Student: The site includes a glycine at the end of the target's last helix, a residue with only backbone to offer a partner. The target is an HTH LytTR-type domain-containing protein from Bacteroidales, and the binder is a nanobody.

Target sequence: MKQLLIIQNGSTEMMRLAFDEILYIRSDGNYCVMTLSNGEEIQLWMSLKAITELIDQQMRQQEIVFVRVGKQYVLNLHYISRIDTKKDQLSLWRKELSQKIVLDSISHKALQLLEEGIK

Starting nanobody: EVQLVESGGGLVQPGRSLTLSCAASGFNVRFNIQGWYRQAPGKQRELVALIRLRLIEYADSVKGRFTISRDNAKNSIYLQMNSLRPEDTALYYCAKSRRKQIFLDNPVFDYWGQGTQVTVSS

Predicted structure:
Amino acid sequence: MKQLLIIQNGSTEMMRLAFDEILYIRSDGNYCVMTLSNGEEIQLWMSLKAITELIDQQMRQQEIVFVRVGKQYVLNLHYISRIDTKKDQLSLWRKELSQKIVLDSISHKALQLLEEGIK
Amino acid sequence: EVQLVESGGGLVQPGRSLTLSCAASGFNVRFNIQGWYRQAPGKQRELVALIRLRLIEYADSVKGRFTISRDNAKNSIYLQMNSLRPEDTALYYCAKSRRKQIFLDNPVFDYWGQGTQVTVSS
């Protein structure tokens, strides 16, 4: 039975998601954008810190590994398909995506640490 | 319920080796951040070794002599201590962060075992 993350998004929207549906979350100032496994983006009216705390509170069994990368990203480790430390790019892919997602704003140092940590 | 149980401490002569074990329950060591800390009499608790994913960090005083490792099947972490010195004498603790995400920066540790004593003297 998949664990669900319950998000009260602002005052008017409640969401229920399997943790495995989350591909990654990026910070955009005081709010963040969550990309789902099919590539759909949802704007969350909360900070990256706040969604991190919800994950800590609600994940009872650790079936999914999320990696916090600086103040910019929370990545689902399972869907990282490529790290290129020469181009400073990280790719995410899942079969429901029409195209892979390429992130190019992660620092060189953070990419090196992430690559070393997941080998 | 999170539990950390250390074992493997003892009295050894300088230059000898010991292996410490930390058996974990209530969480999966593969997906979490763990470390070894030590506290000598009259000193503050200090980091010895840290493991998160495949990233390993050591205190400068133990680099090249100590090795942290993880056995996911036994849900345990270990500290191999070689070339032991009298200054390695301390109570050694296994520790775990409360976070359910891997942070690449410095973790905060929240759960501690009871400790296992290592004494290095002739």

Tutor: Every structure and outcome here is computed, and none is backed by experiment. Numbering runs sequentially along each chain rather than following an antibody scheme. Each candidate is compared with the working design, the best so far.

Student: Is L55H in CDR2, with I102V in CDR3, expected to increase affinity?

Tutor: No, a decrease is expected. Binder Leu55 rests against target Glu116 and that glycine, Gly117, while Ile102 pairs its backbone with target Phe66 and Arg68. Histidine is more polar and valine smaller, but the candidate cannot be placed reliably, and neither can be singled out.

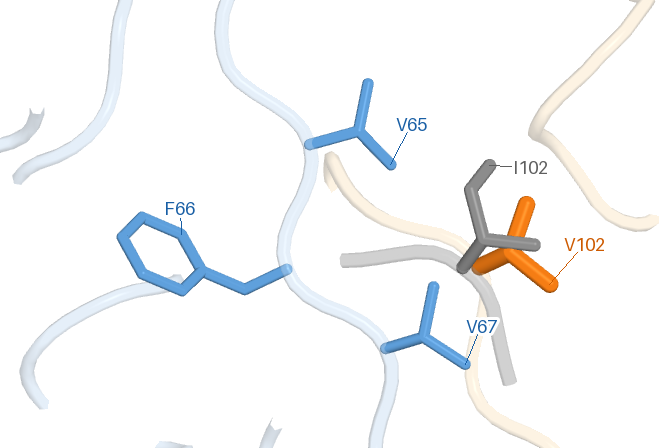
I102V near target Val65, Phe66 and Val67, with the old side chain gray, the new one orange and target residues blue. Dashes in these pictures mark polar contacts in a single prediction; a bond that most other predictions lack is treated as absent in the text.

Student: Does N32Y in CDR1, with R98K in CDR3, lose or gain affinity?

Tutor: It is predicted to lose affinity. Binder Asn32 hydrogen-bonds to target Gln62, and Arg98 forms a salt bridge with target Glu53. A bulky ring and a shorter cation might disturb these links, though the new pose is too uncertain to tell.

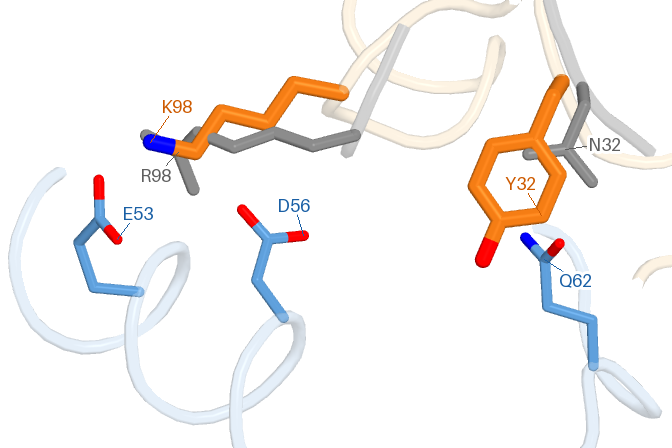
N32Y and R98K laid onto the earlier pose, near target Glu53, Asp56 and Gln62.

Student: What is the net effect of R54L in CDR2?

Tutor: A net loss in predicted binding. Binder Arg54 lies against target Gly117 and Lys119 and hydrogen-bonds to the backbone of both. Leucine's side chain cannot donate a hydrogen bond, but with no dependable pose, the cause stays open.

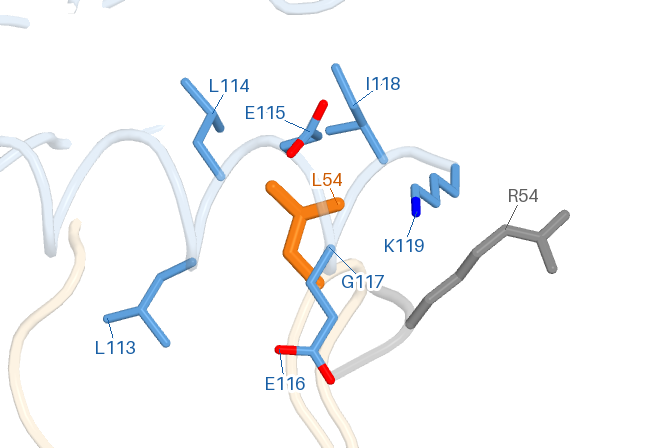
R54L laid onto the earlier pose, beside target Leu113 through Lys119.

Student: Does R54W improve or worsen binding?

Tutor: It worsens predicted binding, again without a trustworthy pose. Tryptophan offers a broad ring in place of arginine's flexible, charged chain. Taken with leucine, it suggests that hydrophobic bulk alone does not help here.

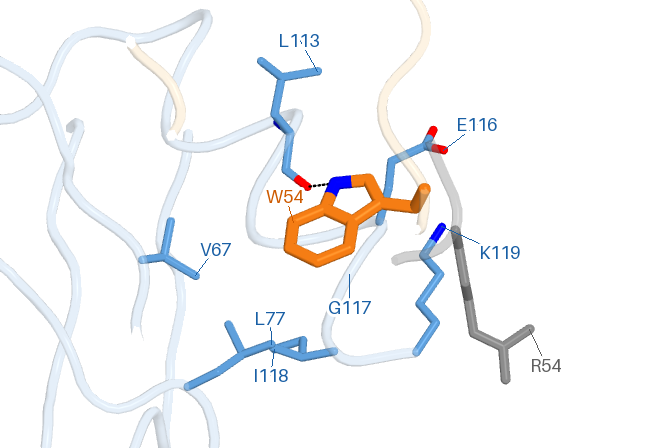
R54W with target Val67, Leu77, Gly117 and Lys119.

Student: Is the effect of L53T in CDR2, with L104W in CDR3, positive, negative or null?

Tutor: Strongly negative, by prediction. Binder Leu53 touches target Gly117, and Leu104 touches target Val67. Threonine offers less nonpolar surface and tryptophan may be too large, but no reliable structure emerges, and either could be responsible.

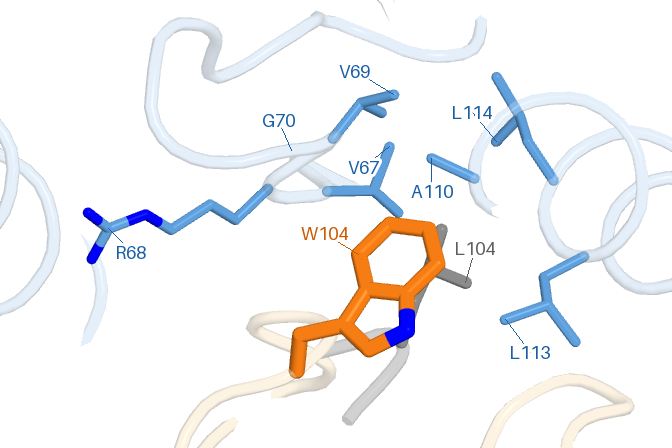
L104W among target Val67, Ala110, Leu113 and Leu114.

Student: Is L53D alone expected to increase affinity?

Tutor: No, a decrease is expected. The substitution puts a charge where leucine meets target Gly117, and shielding a carboxylate from water is costly. That is only an inference, since the candidate's placement is uncertain. The starting nanobody remains the working design.

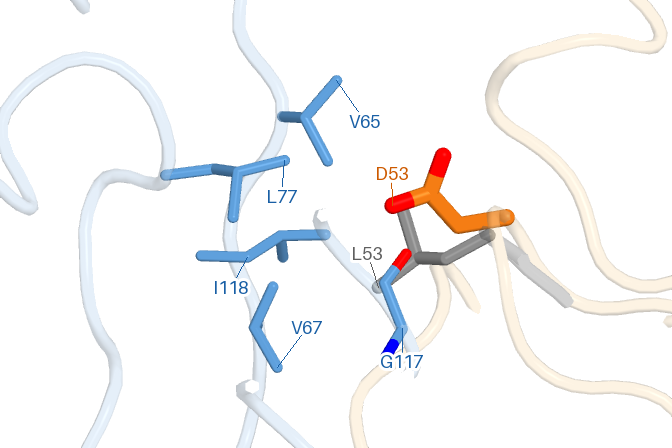
L53D laid onto the earlier pose, near target Val65, Leu77 and Gly117.

Student: Does R54P in CDR2, with Q101V in CDR3, lose or gain affinity?

Tutor: It gains a great deal of predicted affinity and becomes the working design. Binder Pro54 trades arginine's contacts with target Gly117 and Lys119 for packing against target Leu77. Val101 keeps glutamine's contacts with target Thr52, Ile55 and Phe66 and adds Val67 and Arg68. It loses the hydrogen bond to Thr52, and bonds to target Asp56 through its backbone.

The whole pose shifts. Binder Arg30 now pairs with target Glu63, Phe31 reaches target Gln61, and Arg52 bonds to the backbone of target Gln62, while contacts such as binder Leu53 with target Gly117 disappear. Valine plausibly suits its largely nonpolar surroundings, and proline may stiffen CDR2, but the credit cannot be divided.

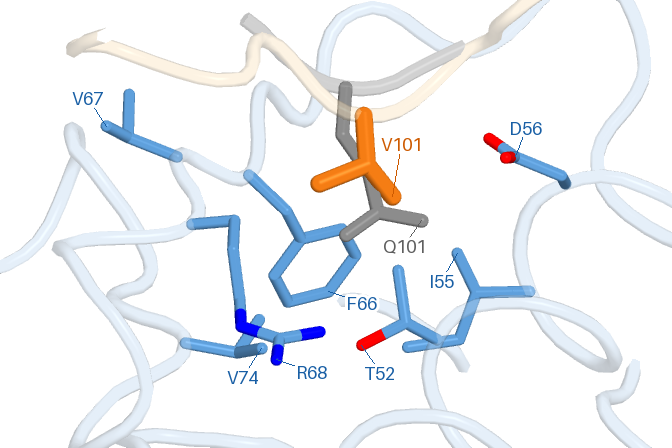
Q101V among target Thr52, Ile55, Asp56, Phe66, Val67 and Arg68.

Student: What is the net effect of R99L in CDR3?

Tutor: A net loss in modelled binding. Leucine still touches target Asp56 but cannot reproduce arginine's salt bridge to it, and binder Lys100 and Val101 each lose some packing. A cation probably suits this acidic spot better.

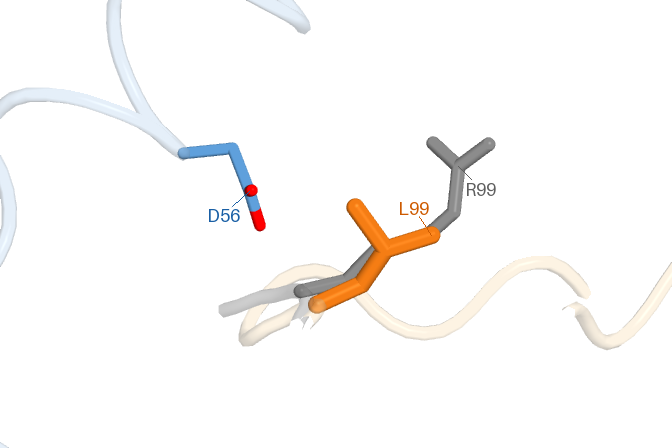
R99L beside target Asp56.

Student: Does F31A in CDR1, with R52H in CDR2, improve or worsen binding?

Tutor: It greatly worsens predicted binding. Binder Phe31 spans target Gln61, Gln62 and Glu63, whereas alanine reaches only Gln61. His52 stays against target Val65 but lacks arginine's hydrogen bond to the Gln62 backbone. Shorter reach at either position could explain the drop.

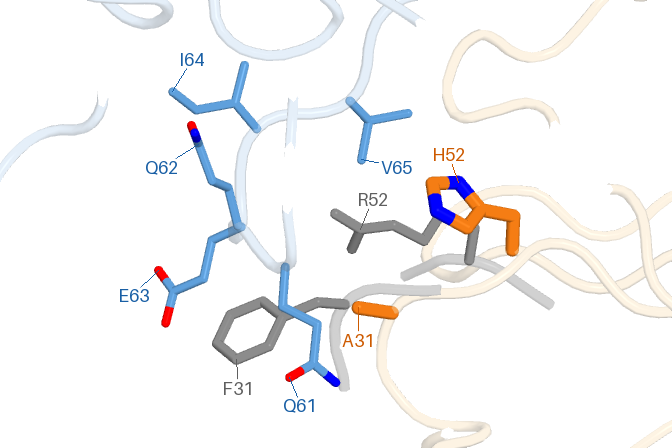
F31A and R52H along target Gln61 through Val65.

Student: Is the effect of F31Y positive, negative or null?

Tutor: Essentially null in the prediction, so Phe31 stays. Tyrosine covers target Gln61 and Gln62, though no longer Glu63. The aromatic ring seems to be enough, with no evident benefit from the hydroxyl.

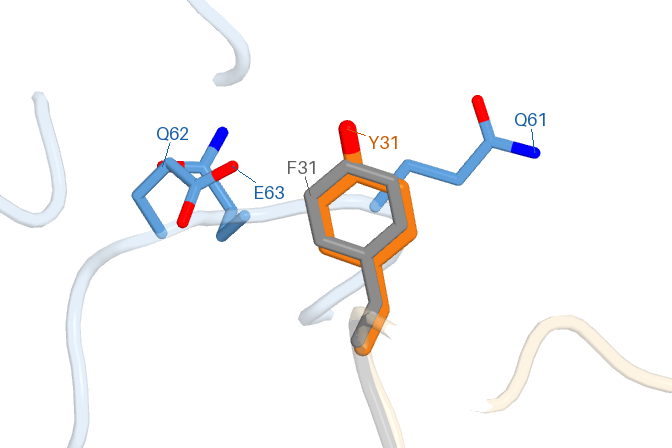
F31Y beside target Gln61, Gln62 and Glu63.

Student: Is R52K expected to increase affinity?

Tutor: No, little change is expected, and Arg52 stays. Lysine keeps the contact with target Val65 and bonds to the backbone of target Ile64 instead of Gln62. Binder Ile102 loses some packing, yet either long, positively charged donor appears to serve this loop.

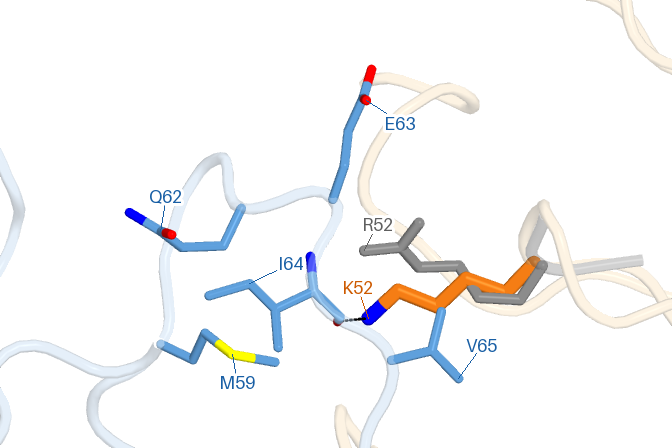
R52K near target Gln62, Ile64 and Val65.

Student: Does F103N in CDR3 lose or gain affinity?

Tutor: It gains predicted affinity and is carried forward. Binder Phe103 leans on target Thr52 and Arg68, while asparagine only grazes Arg68. Binder Arg52 adds a bond to the backbone of target Ile64, but Arg99 loses its salt bridge and Ile102 its contact with target Val65. These contacts do not readily explain the gain.

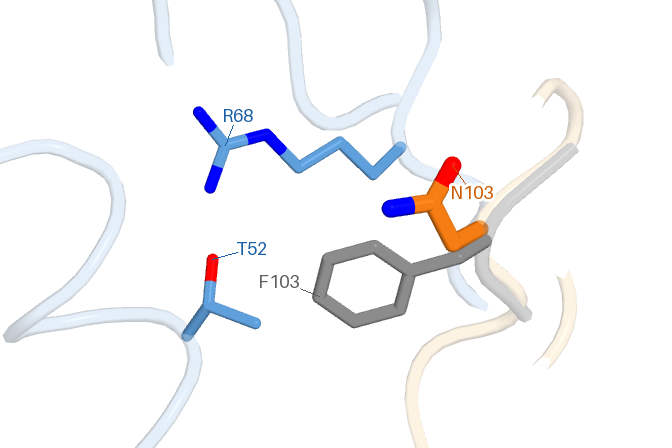
F103N beside target Thr52 and Arg68.

Student: What is the net effect of L55F with I102V?

Tutor: A net loss in computed binding. Binder Leu55 touches only target Gly117, whereas phenylalanine also reaches Val65, Val67, Leu77 and Leu114. Val102 preserves isoleucine's backbone pairing. Despite some gains elsewhere, binder Ile56 loses its backbone bond to target Gly117, and framework Lys63 its salt bridge to target Glu116. The ring may nudge CDR2 out of position, though I102V could equally contribute.

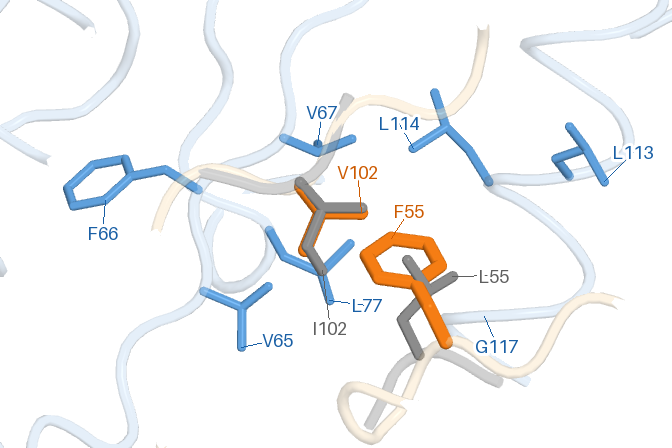
L55F and I102V with target Val65, Phe66, Val67, Leu77, Leu114 and Gly117.

Student: Does I56L in CDR2 improve or worsen binding?

Tutor: Neither; the prediction looks neutral, and Ile56 stays. Leucine keeps the backbone bond to target Gly117 and adds contact with target Lys119, to no apparent advantage.

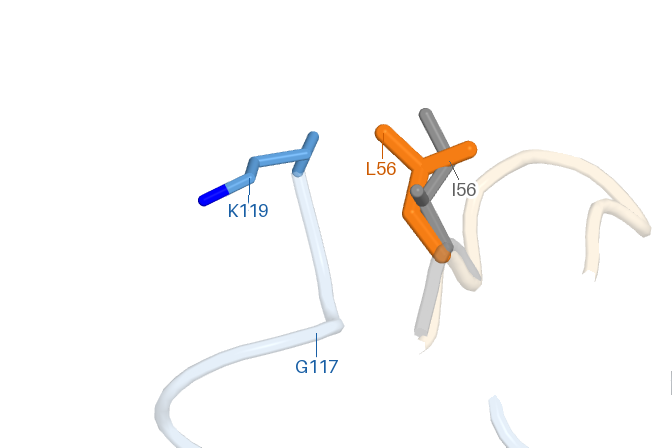
I56L beside target Gly117 and Lys119.

Student: Is the effect of E57L, also in CDR2, positive, negative or null?

Tutor: Positive, by prediction, and it joins the working design. Binder Glu57 hardly reaches target Leu113, whereas leucine settles against it. A nonpolar partner probably suits this hydrophobic part of the helix better than a carboxylate does.

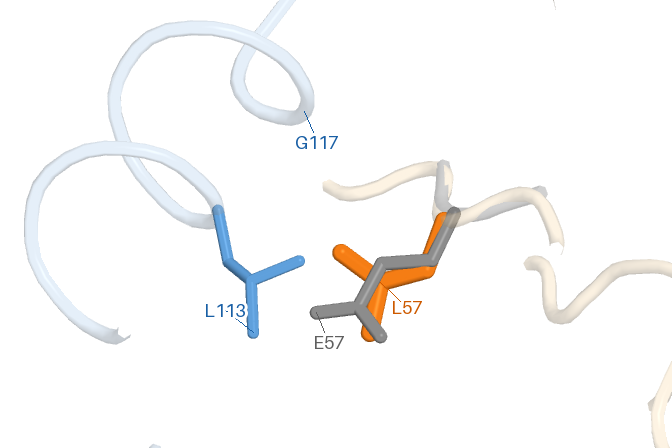
E57L near target Leu113 and Gly117.

Student: Is D105G in CDR3 expected to increase affinity?

Tutor: No, it is expected to stay about the same, so Asp105 remains. Aspartate hydrogen-bonds to the backbone of target Gly70, while the binder's new glycine makes no lasting contact. That bond seems to add little, perhaps because water can replace it.

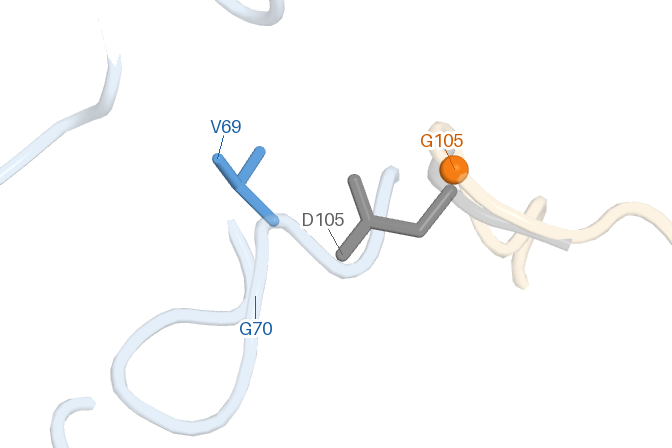
D105G beside target Val69 and Gly70.

Student: Does I56Y lose or gain affinity?

Tutor: Neither gain nor loss is predicted, and Ile56 is retained. Both residues bond through their backbone to target Gly117 and rest against target Lys119. With isoleucine, leucine and tyrosine faring alike, the backbone may matter more here than the side chain's shape.

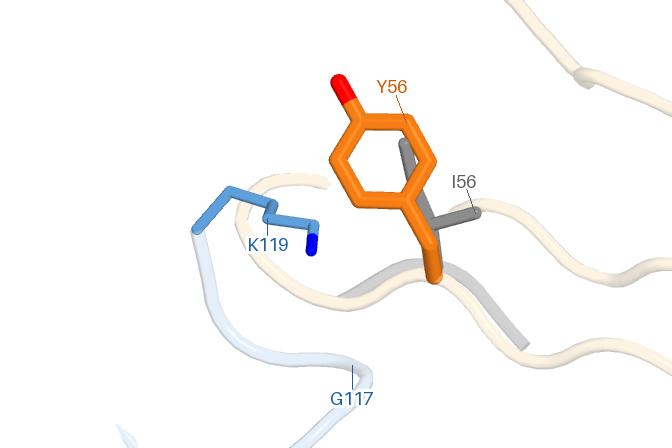
I56Y beside target Gly117 and Lys119.

Student: Which design is best overall?

Tutor: The one carrying R54P, E57L, Q101V and F103N. It is predicted to bind far better than the start, and its interface is modelled with confidence.

Final sequence: EVQLVESGGGLVQPGRSLTLSCAASGFNVRFNIQGWYRQAPGKQRELVALIRLPLILYADSVKGRFTISRDNAKNSIYLQMNSLRPEDTALYYCAKSRRKVINLDNPVFDYWGQGTQVTVSS

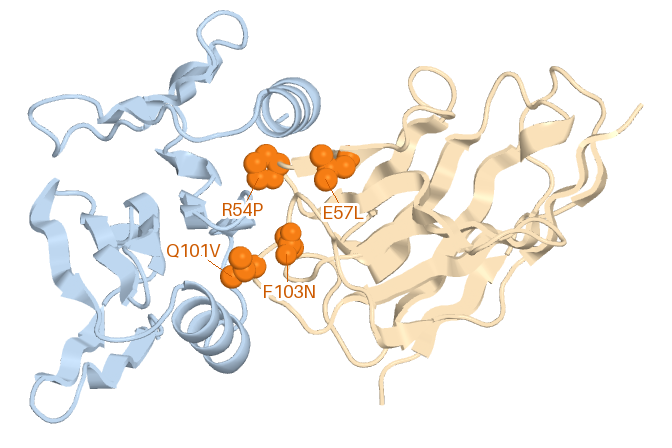
The final complex, with the target pale blue, the binder pale orange and side chains that differ from the start as orange spheres.

Student: What does this target want from a binder?

Tutor: The predictions favor backbone pairing flanked by compact nonpolar side chains. In CDR3, binder Ile102 and Leu104 pair with the target strand carrying Phe66 and Arg68. Val101 fits between that strand and the helix bearing target Thr52 and Ile55, while Leu104 reaches target Ala110, Leu113 and Leu114. At binder position 103, asparagine is preferred to phenylalanine.

In CDR2, Pro54 and Ile56 bond to the backbone of target Lys119 and Gly117, respectively. Pro54 also meets target Leu77 and His78, and Leu57 covers target Leu113. For the target loop from Gln61 to Val65, the models favor an aromatic ring at binder position 31 and a long cationic donor at 52. Binder Arg30, Lys63 and Arg99 face acidic target residues.

The predictions argue against aspartate at binder position 53, leucine or tryptophan at 54, and leucine at 99. They also disfavor shortening 31 and 52 together, as well as N32Y with R98K, L53T with L104W, and I102V with L55H or L55F, although those warnings apply only to the pairs.